Biochemist: An arginine stands out on one helix of this site, with an aspartate a turn away. The target is a ROK family protein from Candidatus Minimicrobia, possibly one domain of it: MIITVDTGGTKTLVASFDEEKNPKHIIKFPTPKNVNQYIQRVADQIHLIANDKPIDAISVALPGVVKDGVAVWCQNFGWNNQPIRELFSEHFPIATNIYRQ

The starting binder is a nanobody, numbered sequentially rather than by an antibody scheme: EVQLQESGGGLVQAGGSLRLSCAASGRTSSIKMMGWFRQAPGKEREFVAEIIWIGGRTYYADSVKGRFTISRDNAKNTVYLQMNSLKPEDTAVYYCAALAGRDELEWYWGQGTQVTVSS

The predicted pose of the binder on its target:
């Protein structure tokens, strides 16, 4: 399955897609402003919707400036140089794709 | 199939407390998460709190953080929402929700319980 994370200033959406690229499960929740709380909340939601099924890819969209898996600047959250890809690697064996919206 | 039954709603003065309960029945061994949502008249249903079944981690909406506490009992088929320092803006129908399933996850909803906070 494919997992996408759409991180907005106020709300975050986590979605799963089947082999036909149709959305299967969609969970929306308030965006945690603390980076460690954000990582944990998103990781929990991904684990829930995966339901022990294999994850083929995880893509995470962040507001602001992203470079090489690092959130260089996310103004709405006060994040500076946060290593988002590395933080997610503690939760998932596959690399996460981190990009700006 | 999972069935959810809320209880504990009512009328309370601002600053007061209420405790909501949600009892799950049916195929409860497939429950992955339970939580609370609320809907005020003319507004969309909004997230309040959730508890992840494995590990027991909890999450809250910012508007209730520090005032509301989600928990579950030792039987693991009932969740509670302890609501303290209630405000008129907490007035809503409160819905219990569960995410459950062995192969396909589905959302299950209770019928709702009314909470009214008077000023």
């Amino acid at each position: 399955m494919i997992i996408t994370v759409d991180t907005g200033g106020t709300k975050t959406l986590v979605a799963s897609f089947d082999e036909e690229k149709n959305p299967k499960h969609i969970i929306k929740f308030p965006t945690p402003k603390n980076v460690n709380q954000y990582i944990q909340r998103v990781a929990d939601q991904i684990h829930l919707i995966a339901n022990d099924k294999p994850i083929d890819a995880i893509s995470v969209a962040l507001p602001g400036v992203v470079k090489d898996g690092v959130a260089v600047w996310c103004q709405n959250f006060g994040w500076n140089n946060q290593p988002i890809r590395e933080l997610f690697s503690e939760h998932f064996p596959i690399a996460t794709n981190i990009y700006r919206q | 199939e999972v069935q959810l039954q809320e209880s504990g709603g009512g009328l309370v003065q601002a600053g007061g407390s209420l405790r909501l309960s949600c009892a799950a029945s049916g195929r409860t061994s497939s429950i992955k998460m339970m939580g609370w949502f609320r809907q005020a008249p003319g507004k969309e249903r909004e997230f309040v709190a959730e508890i992840i079944w494995i590990g027991g981690r909890t999450y809250y909406a910012d508007s209730v953080k520090g005032r509301f506490t989600i928990s579950r009992d030792n039987a693991k088929n009932t969740v509670y929402l302890q609501m303290n320092s209630l405000k008129p803006e907490d007035t809503a129908v409160y819905y219990c929700a569960a995410l459950a399933g062995r192969d396909e996850l589905e959302w299950y909803w209770g019928q709702g319980t009314q909470v009214t906070v008077s000023s």

How do they meet?

Structural biologist: Every complex here is a model, and every outcome a prediction drawn from it, not a measurement. That arginine, target Arg41, forms a salt bridge with binder Glu50 and lies against framework Phe47. CDR2 also meets target Asp44 and Leu48, while CDR3 reaches the target loop from Asn51 to Lys53.

Biochemist: What does binder Trp107 to Val do, in CDR3?

Structural biologist: Computed binding goes down sharply. Trp107 only grazes target Ile27, yet the variant cannot be placed reliably. So slight a contact doesn't explain the loss; perhaps the large ring supports CDR3's shape.

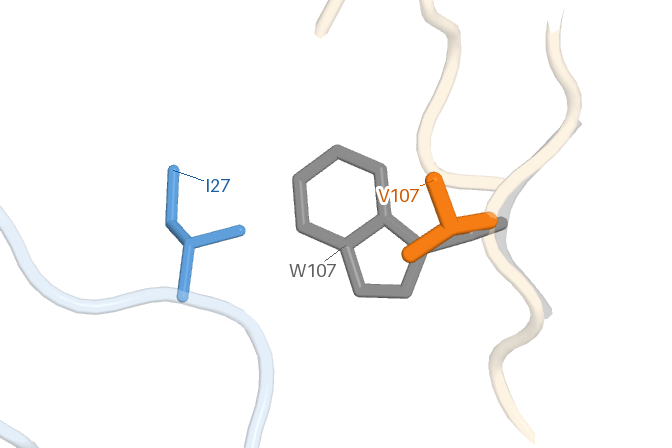
Trp107 to Val near target Ile27, with the old side chain gray, the new one orange and target residues blue. Here and below, any dashes link polar atoms that lie close in one sampled model; the description keeps to bonds found in a majority of the models.

Biochemist: And Trp107 to Tyr, with Tyr59 to Phe in CDR2?

Structural biologist: The pair is predicted to be strongly deleterious, with an uncertain pose. Tyr59 hydrogen-bonds to target Asp44 and the backbone of target Gln40 and Arg41. Phenylalanine lacks its hydroxyl, a plausible cost, though either substitution could be responsible.

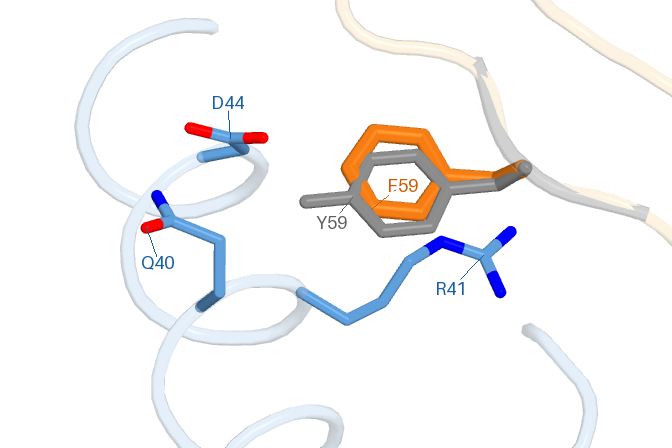
Tyr59 to Phe, laid onto the earlier pose beside target Gln40, Arg41 and Asp44.

Biochemist: What about Arg102 to Gly and Leu105 to Gly, both in CDR3?

Structural biologist: Predicted binding is much weaker, and no dependable complex emerges. Arg102 bonds to target Asn51 through its backbone, while Leu105 nestles against target His25, Ile49 and Asn51. Glycines probably sacrifice that packing and loosen the loop.

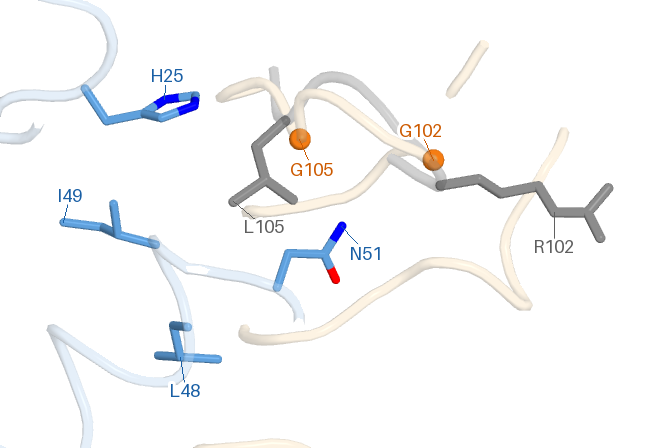
Arg102 to Gly and Leu105 to Gly, with target His25, Leu48, Ile49 and Asn51.

Biochemist: How does Ile54 to Arg fare, in CDR2?

Structural biologist: It is predicted to be beneficial. Isoleucine has no lasting contact, whereas arginine brushes target Asp52, and binder Asp103 gains a salt bridge to target Lys53. A long, positive side chain may suit the nearby acid. This becomes the working design, the basis for comparison.

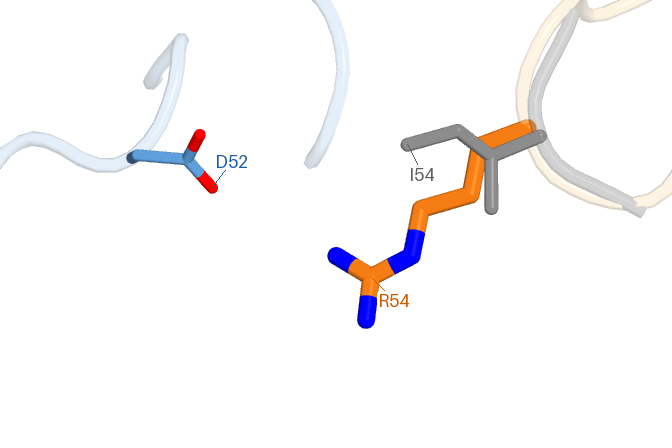
Ile54 to Arg beside target Asp52.

Biochemist: Staying in CDR2, what of Glu50 to Asp with Arg57 to Lys?

Structural biologist: That variant is far less likely to bind, by the model, and its placement is unclear. Glu50 engages target Arg41 and Gln45, and Arg57 pairs with target Asp44. Both charges survive, so reach and geometry presumably matter at one or both positions.

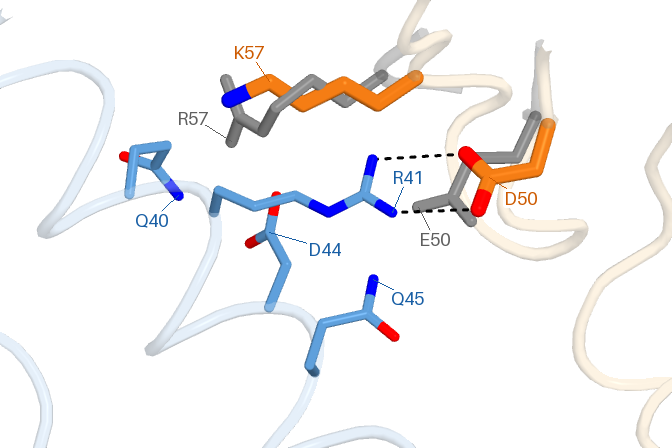
Glu50 to Asp and Arg57 to Lys, with target Gln40, Arg41, Asp44 and Gln45.

Biochemist: And Leu105 to Tyr alone?

Structural biologist: Computed binding drops steeply. Leucine fits against target His25, Ile49 and Asn51, with a backbone hydrogen bond to that histidine. With tyrosine there is no trustworthy pose, suggesting this spot cannot accommodate a larger, polar-tipped ring.

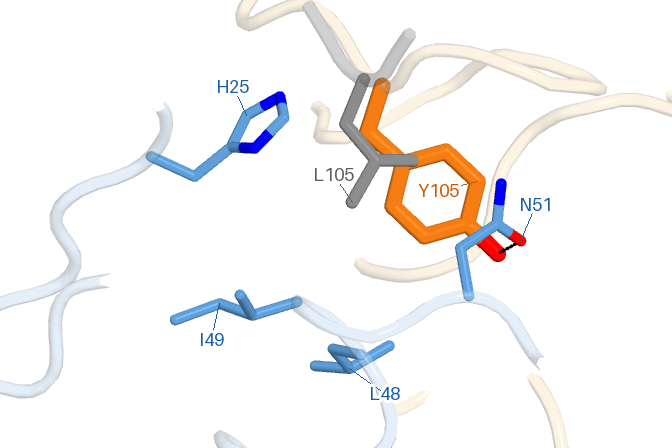
Leu105 to Tyr among target His25, Leu48, Ile49 and Asn51.

Biochemist: What comes of Tyr59 to Arg, plus Asp103 to Asn in CDR3?

Structural biologist: Much weaker predicted binding, without a settled pose. Tyr59 rests on target Arg41 and Asp44, so the new arginine might be repelled by the target's. Asparagine also cannot keep Asp103's salt bridge to target Lys53. The two effects can't be separated.

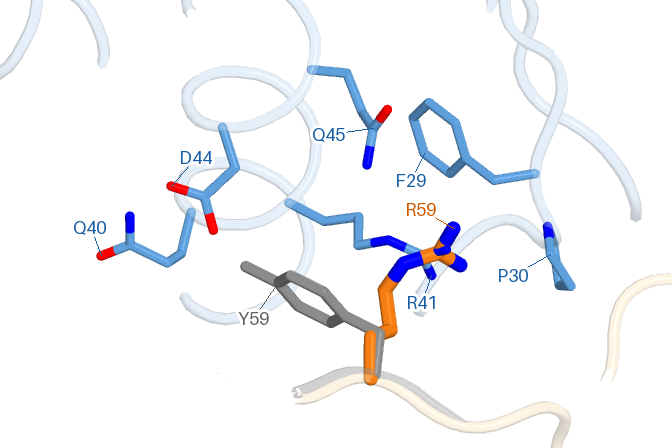
Tyr59 to Arg, laid onto the earlier pose near target Gln40, Arg41, Asp44 and Gln45.

Biochemist: The next step is Arg57 to His, with Leu99 to Ile in CDR3.

Structural biologist: Computed binding goes up greatly, and both join the working design. His57 replaces the salt bridge to target Asp44 with a hydrogen bond and packing, still touching target Gln40. Ile99 sits against target Leu48, which leucine only skims. Binder Arg54 gains a hydrogen bond to target His47, although CDR3 loses its salt bridges to target Lys53. A closer fit along the helix may explain it, but neither substitution earns sole credit.

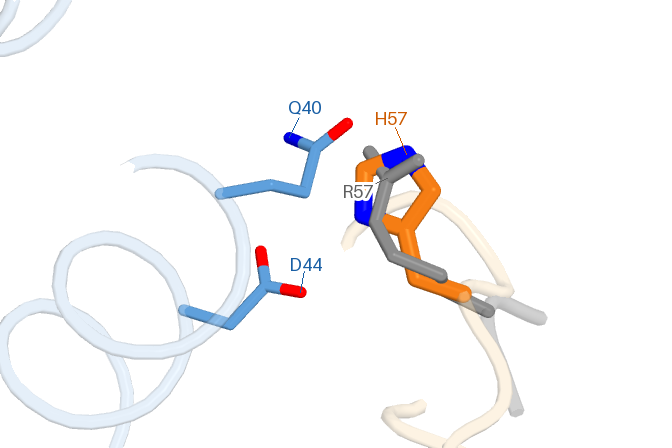
Arg57 to His beside target Gln40 and Asp44.

Biochemist: What does Arg54 to Tyr do?

Structural biologist: It is predicted to be highly deleterious. Tyrosine still leans on target His47 but loses arginine's hydrogen bond to it. Packing alone seems insufficient; the bond or the charge probably matters.

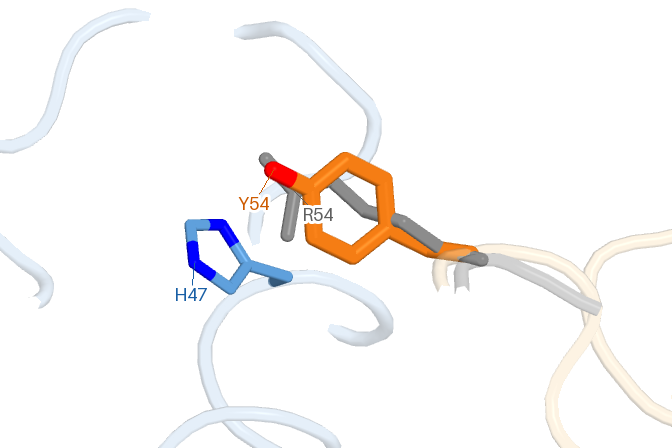
Arg54 to Tyr beside target His47.

Biochemist: And Arg54 to Ile with His57 to Arg?

Structural biologist: Predicted binding is far weaker. Arg57 recovers its salt bridge to target Asp44, but Ile54 lets go of target His47. Only Ile99 now differs from the start, so it apparently cannot sustain the gains alone.

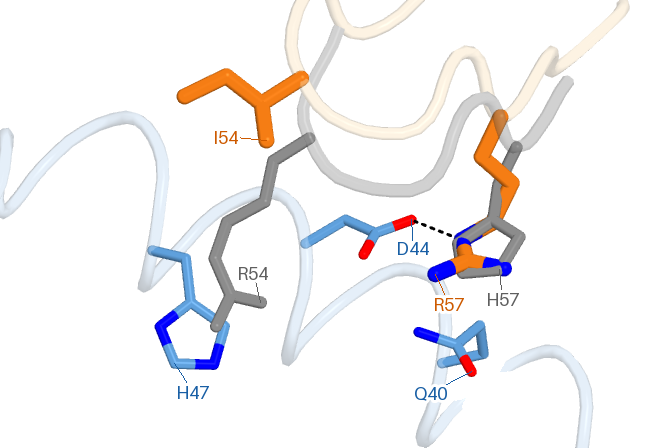
Arg54 to Ile and His57 to Arg, with target Gln40, Asp44 and His47.

Biochemist: How about Ile31 to Thr in CDR1, with Asp103 to Pro?

Structural biologist: The variant is more likely to bind, by the model, and becomes the working design. Position 31 makes no steady contact either way. Pro103 keeps the backbone bond to target Lys53 and adds one to target Asn51, as binder Arg102 loses its own. Binder Glu104 regains its salt bridge to that lysine. Proline may steady the loop, though threonine could contribute.

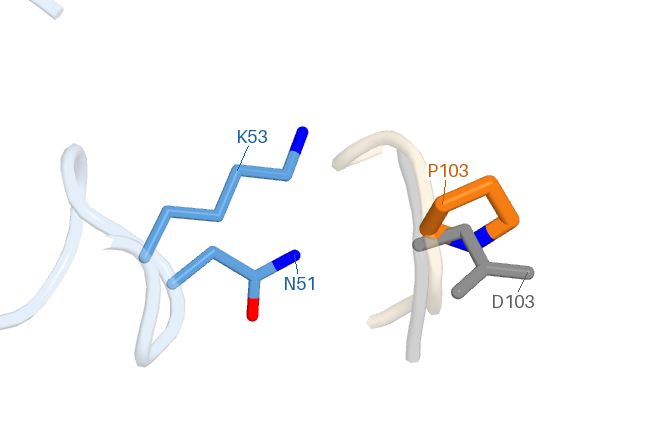
Asp103 to Pro beside target Asn51 and Lys53.

Biochemist: What about Lys32 to Glu, in CDR1, with Arg102 to Leu?

Structural biologist: Computed binding falls a long way, leaving the pose doubtful. In the working design both residues form salt bridges with target Asp52, and Lys32 also lies along target Leu48 and Asn51. Removing both positive charges and adding an acid probably turns attraction into repulsion.

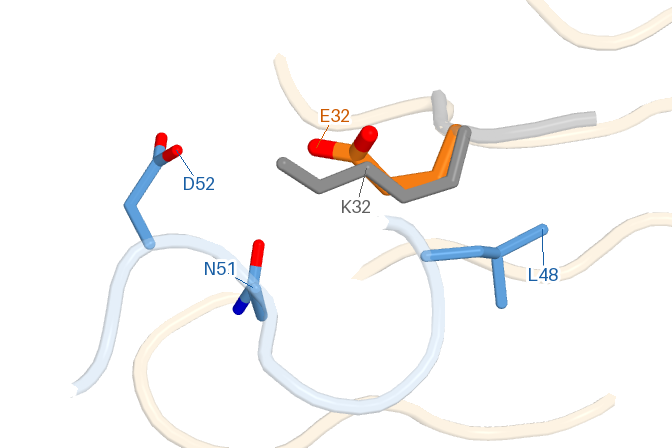
Lys32 to Glu near target Leu48, Asn51 and Asp52.

Biochemist: And Pro103 to Tyr with Leu105 to Asp?

Structural biologist: They are predicted to be severely deleterious, with no reliable placement. Pro103's backbone holds target Asn51 and Lys53, while Leu105 covers target Leu48 and Ile49. A carboxylate against those hydrophobic residues is probably costly, and losing proline may relax the loop.

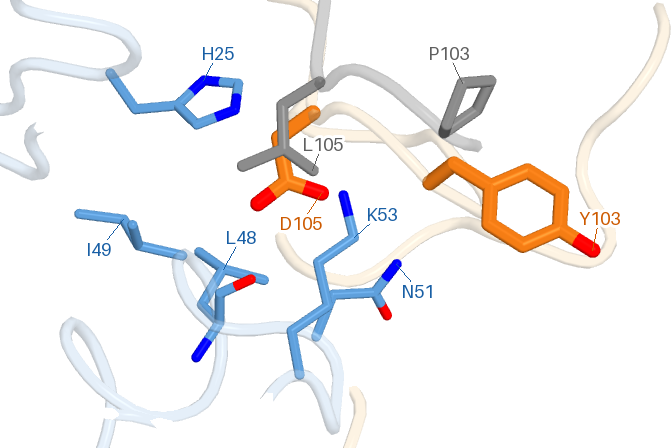
Pro103 to Tyr and Leu105 to Asp, with target Leu48, Ile49, Asn51 and Lys53.

Biochemist: What happens with Glu50 to Tyr?

Structural biologist: Predicted binding is much weaker. Tyrosine touches and hydrogen-bonds to target Arg41, but glutamate's salt bridge and its bond to target Gln45 disappear. Binder Tyr59 also loses its bonds to target Gln40. New CDR3 contacts with target Ile26 apparently cannot compensate.

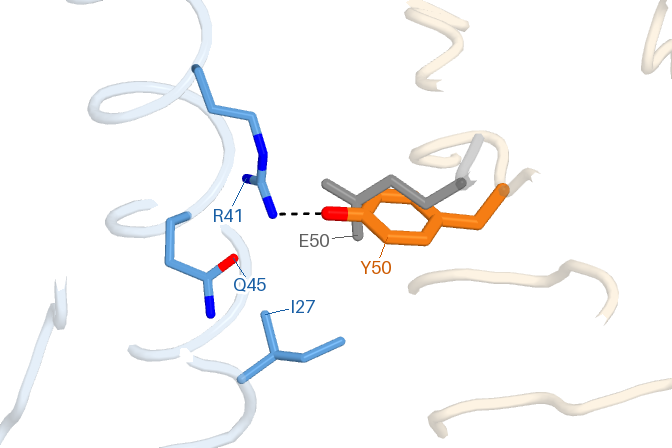
Glu50 to Tyr with target Ile27, Arg41 and Gln45.

Biochemist: And Lys32 to Val, with Glu104 to Tyr in CDR3?

Structural biologist: By the model, this variant is far less likely to bind, and its position is unresolved. Lys32 pairs with target Asp52; Glu104 pairs with target Lys53 and hydrogen-bonds to target His25. Uncharged replacements forfeit both salt bridges, and either loss could matter.

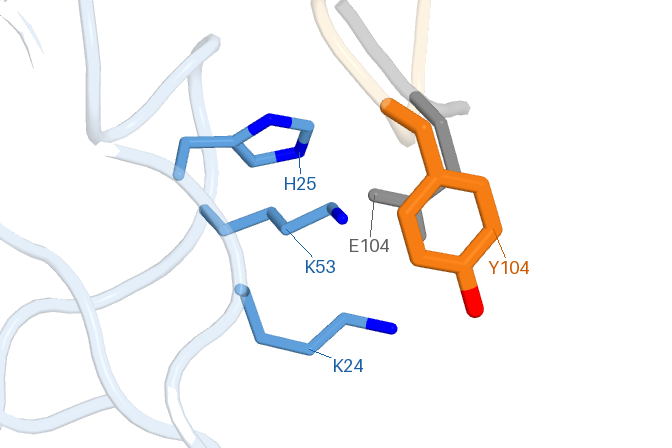
Glu104 to Tyr, laid onto the earlier pose near target Lys24, His25 and Lys53.

Biochemist: What does Arg102 to Ser do?

Structural biologist: It is predicted to be neutral, so the working design keeps arginine. Serine makes no lasting contact, suggesting Arg102's salt bridge to target Asp52 is dispensable. That points toward Lys32 to Glu as the trouble in the earlier pair, although leucine at 102 is never assessed alone.

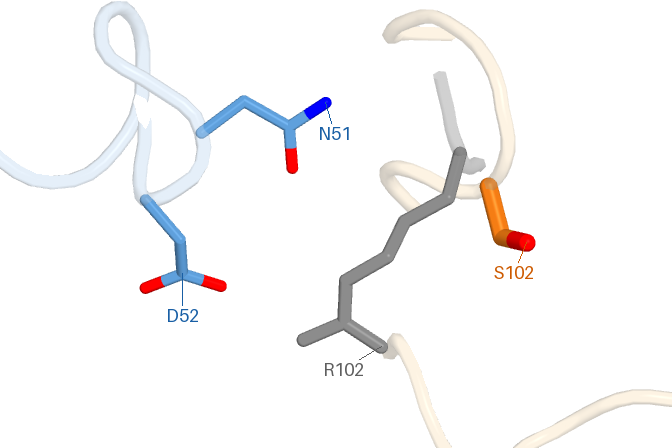
Arg102 to Ser near target Asn51 and Asp52.

Biochemist: Which design comes out best overall?

Structural biologist: The one carrying Ile31 to Thr, Ile54 to Arg, Arg57 to His, Leu99 to Ile and Asp103 to Pro. Its interface is modeled with confidence, and its predicted binding is far stronger than the start's: EVQLQESGGGLVQAGGSLRLSCAASGRTSSTKMMGWFRQAPGKEREFVAEIIWRGGHTYYADSVKGRFTISRDNAKNTVYLQMNSLKPEDTAVYYCAAIAGRPELEWYWGQGTQVTVSS

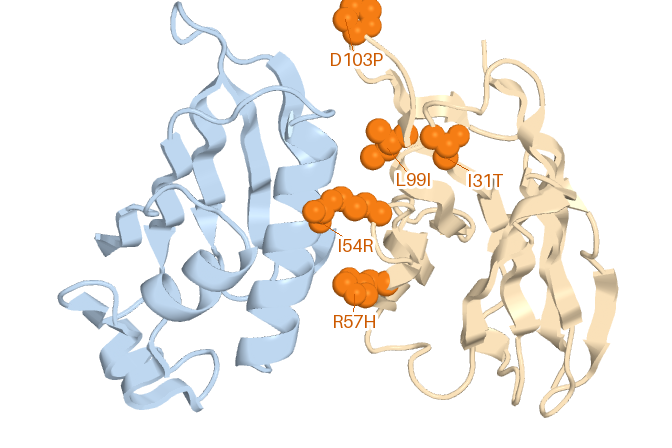
The final complex, target pale blue and binder pale orange, with side chains that differ from the start as orange spheres.

Biochemist: So what does this target want from a binder?

Structural biologist: Along the helix, the predictions favor glutamate at binder position 50 for target Arg41 and Gln45, and arginine at 54 for target His47. They also favor rings that both pack and hydrogen-bond at target Asp44, namely binder His57 and Tyr59, though that evidence comes from paired substitutions. Aliphatic side chains, binder Ile99 and Leu105, cover the patch at target Leu48 and Ile49.

At the target loop, again judging from pairs, they favor complementary charges, binder Lys32 for target Asp52 and binder Glu104 for target Lys53, with backbone bonds from binder Pro103. Position 102 tolerates serine. They argue against tyrosine at 50, 54 or 105, glycine or aspartate at 105, an acid at 32, and shrinking binder Trp107, however little of the target it touches.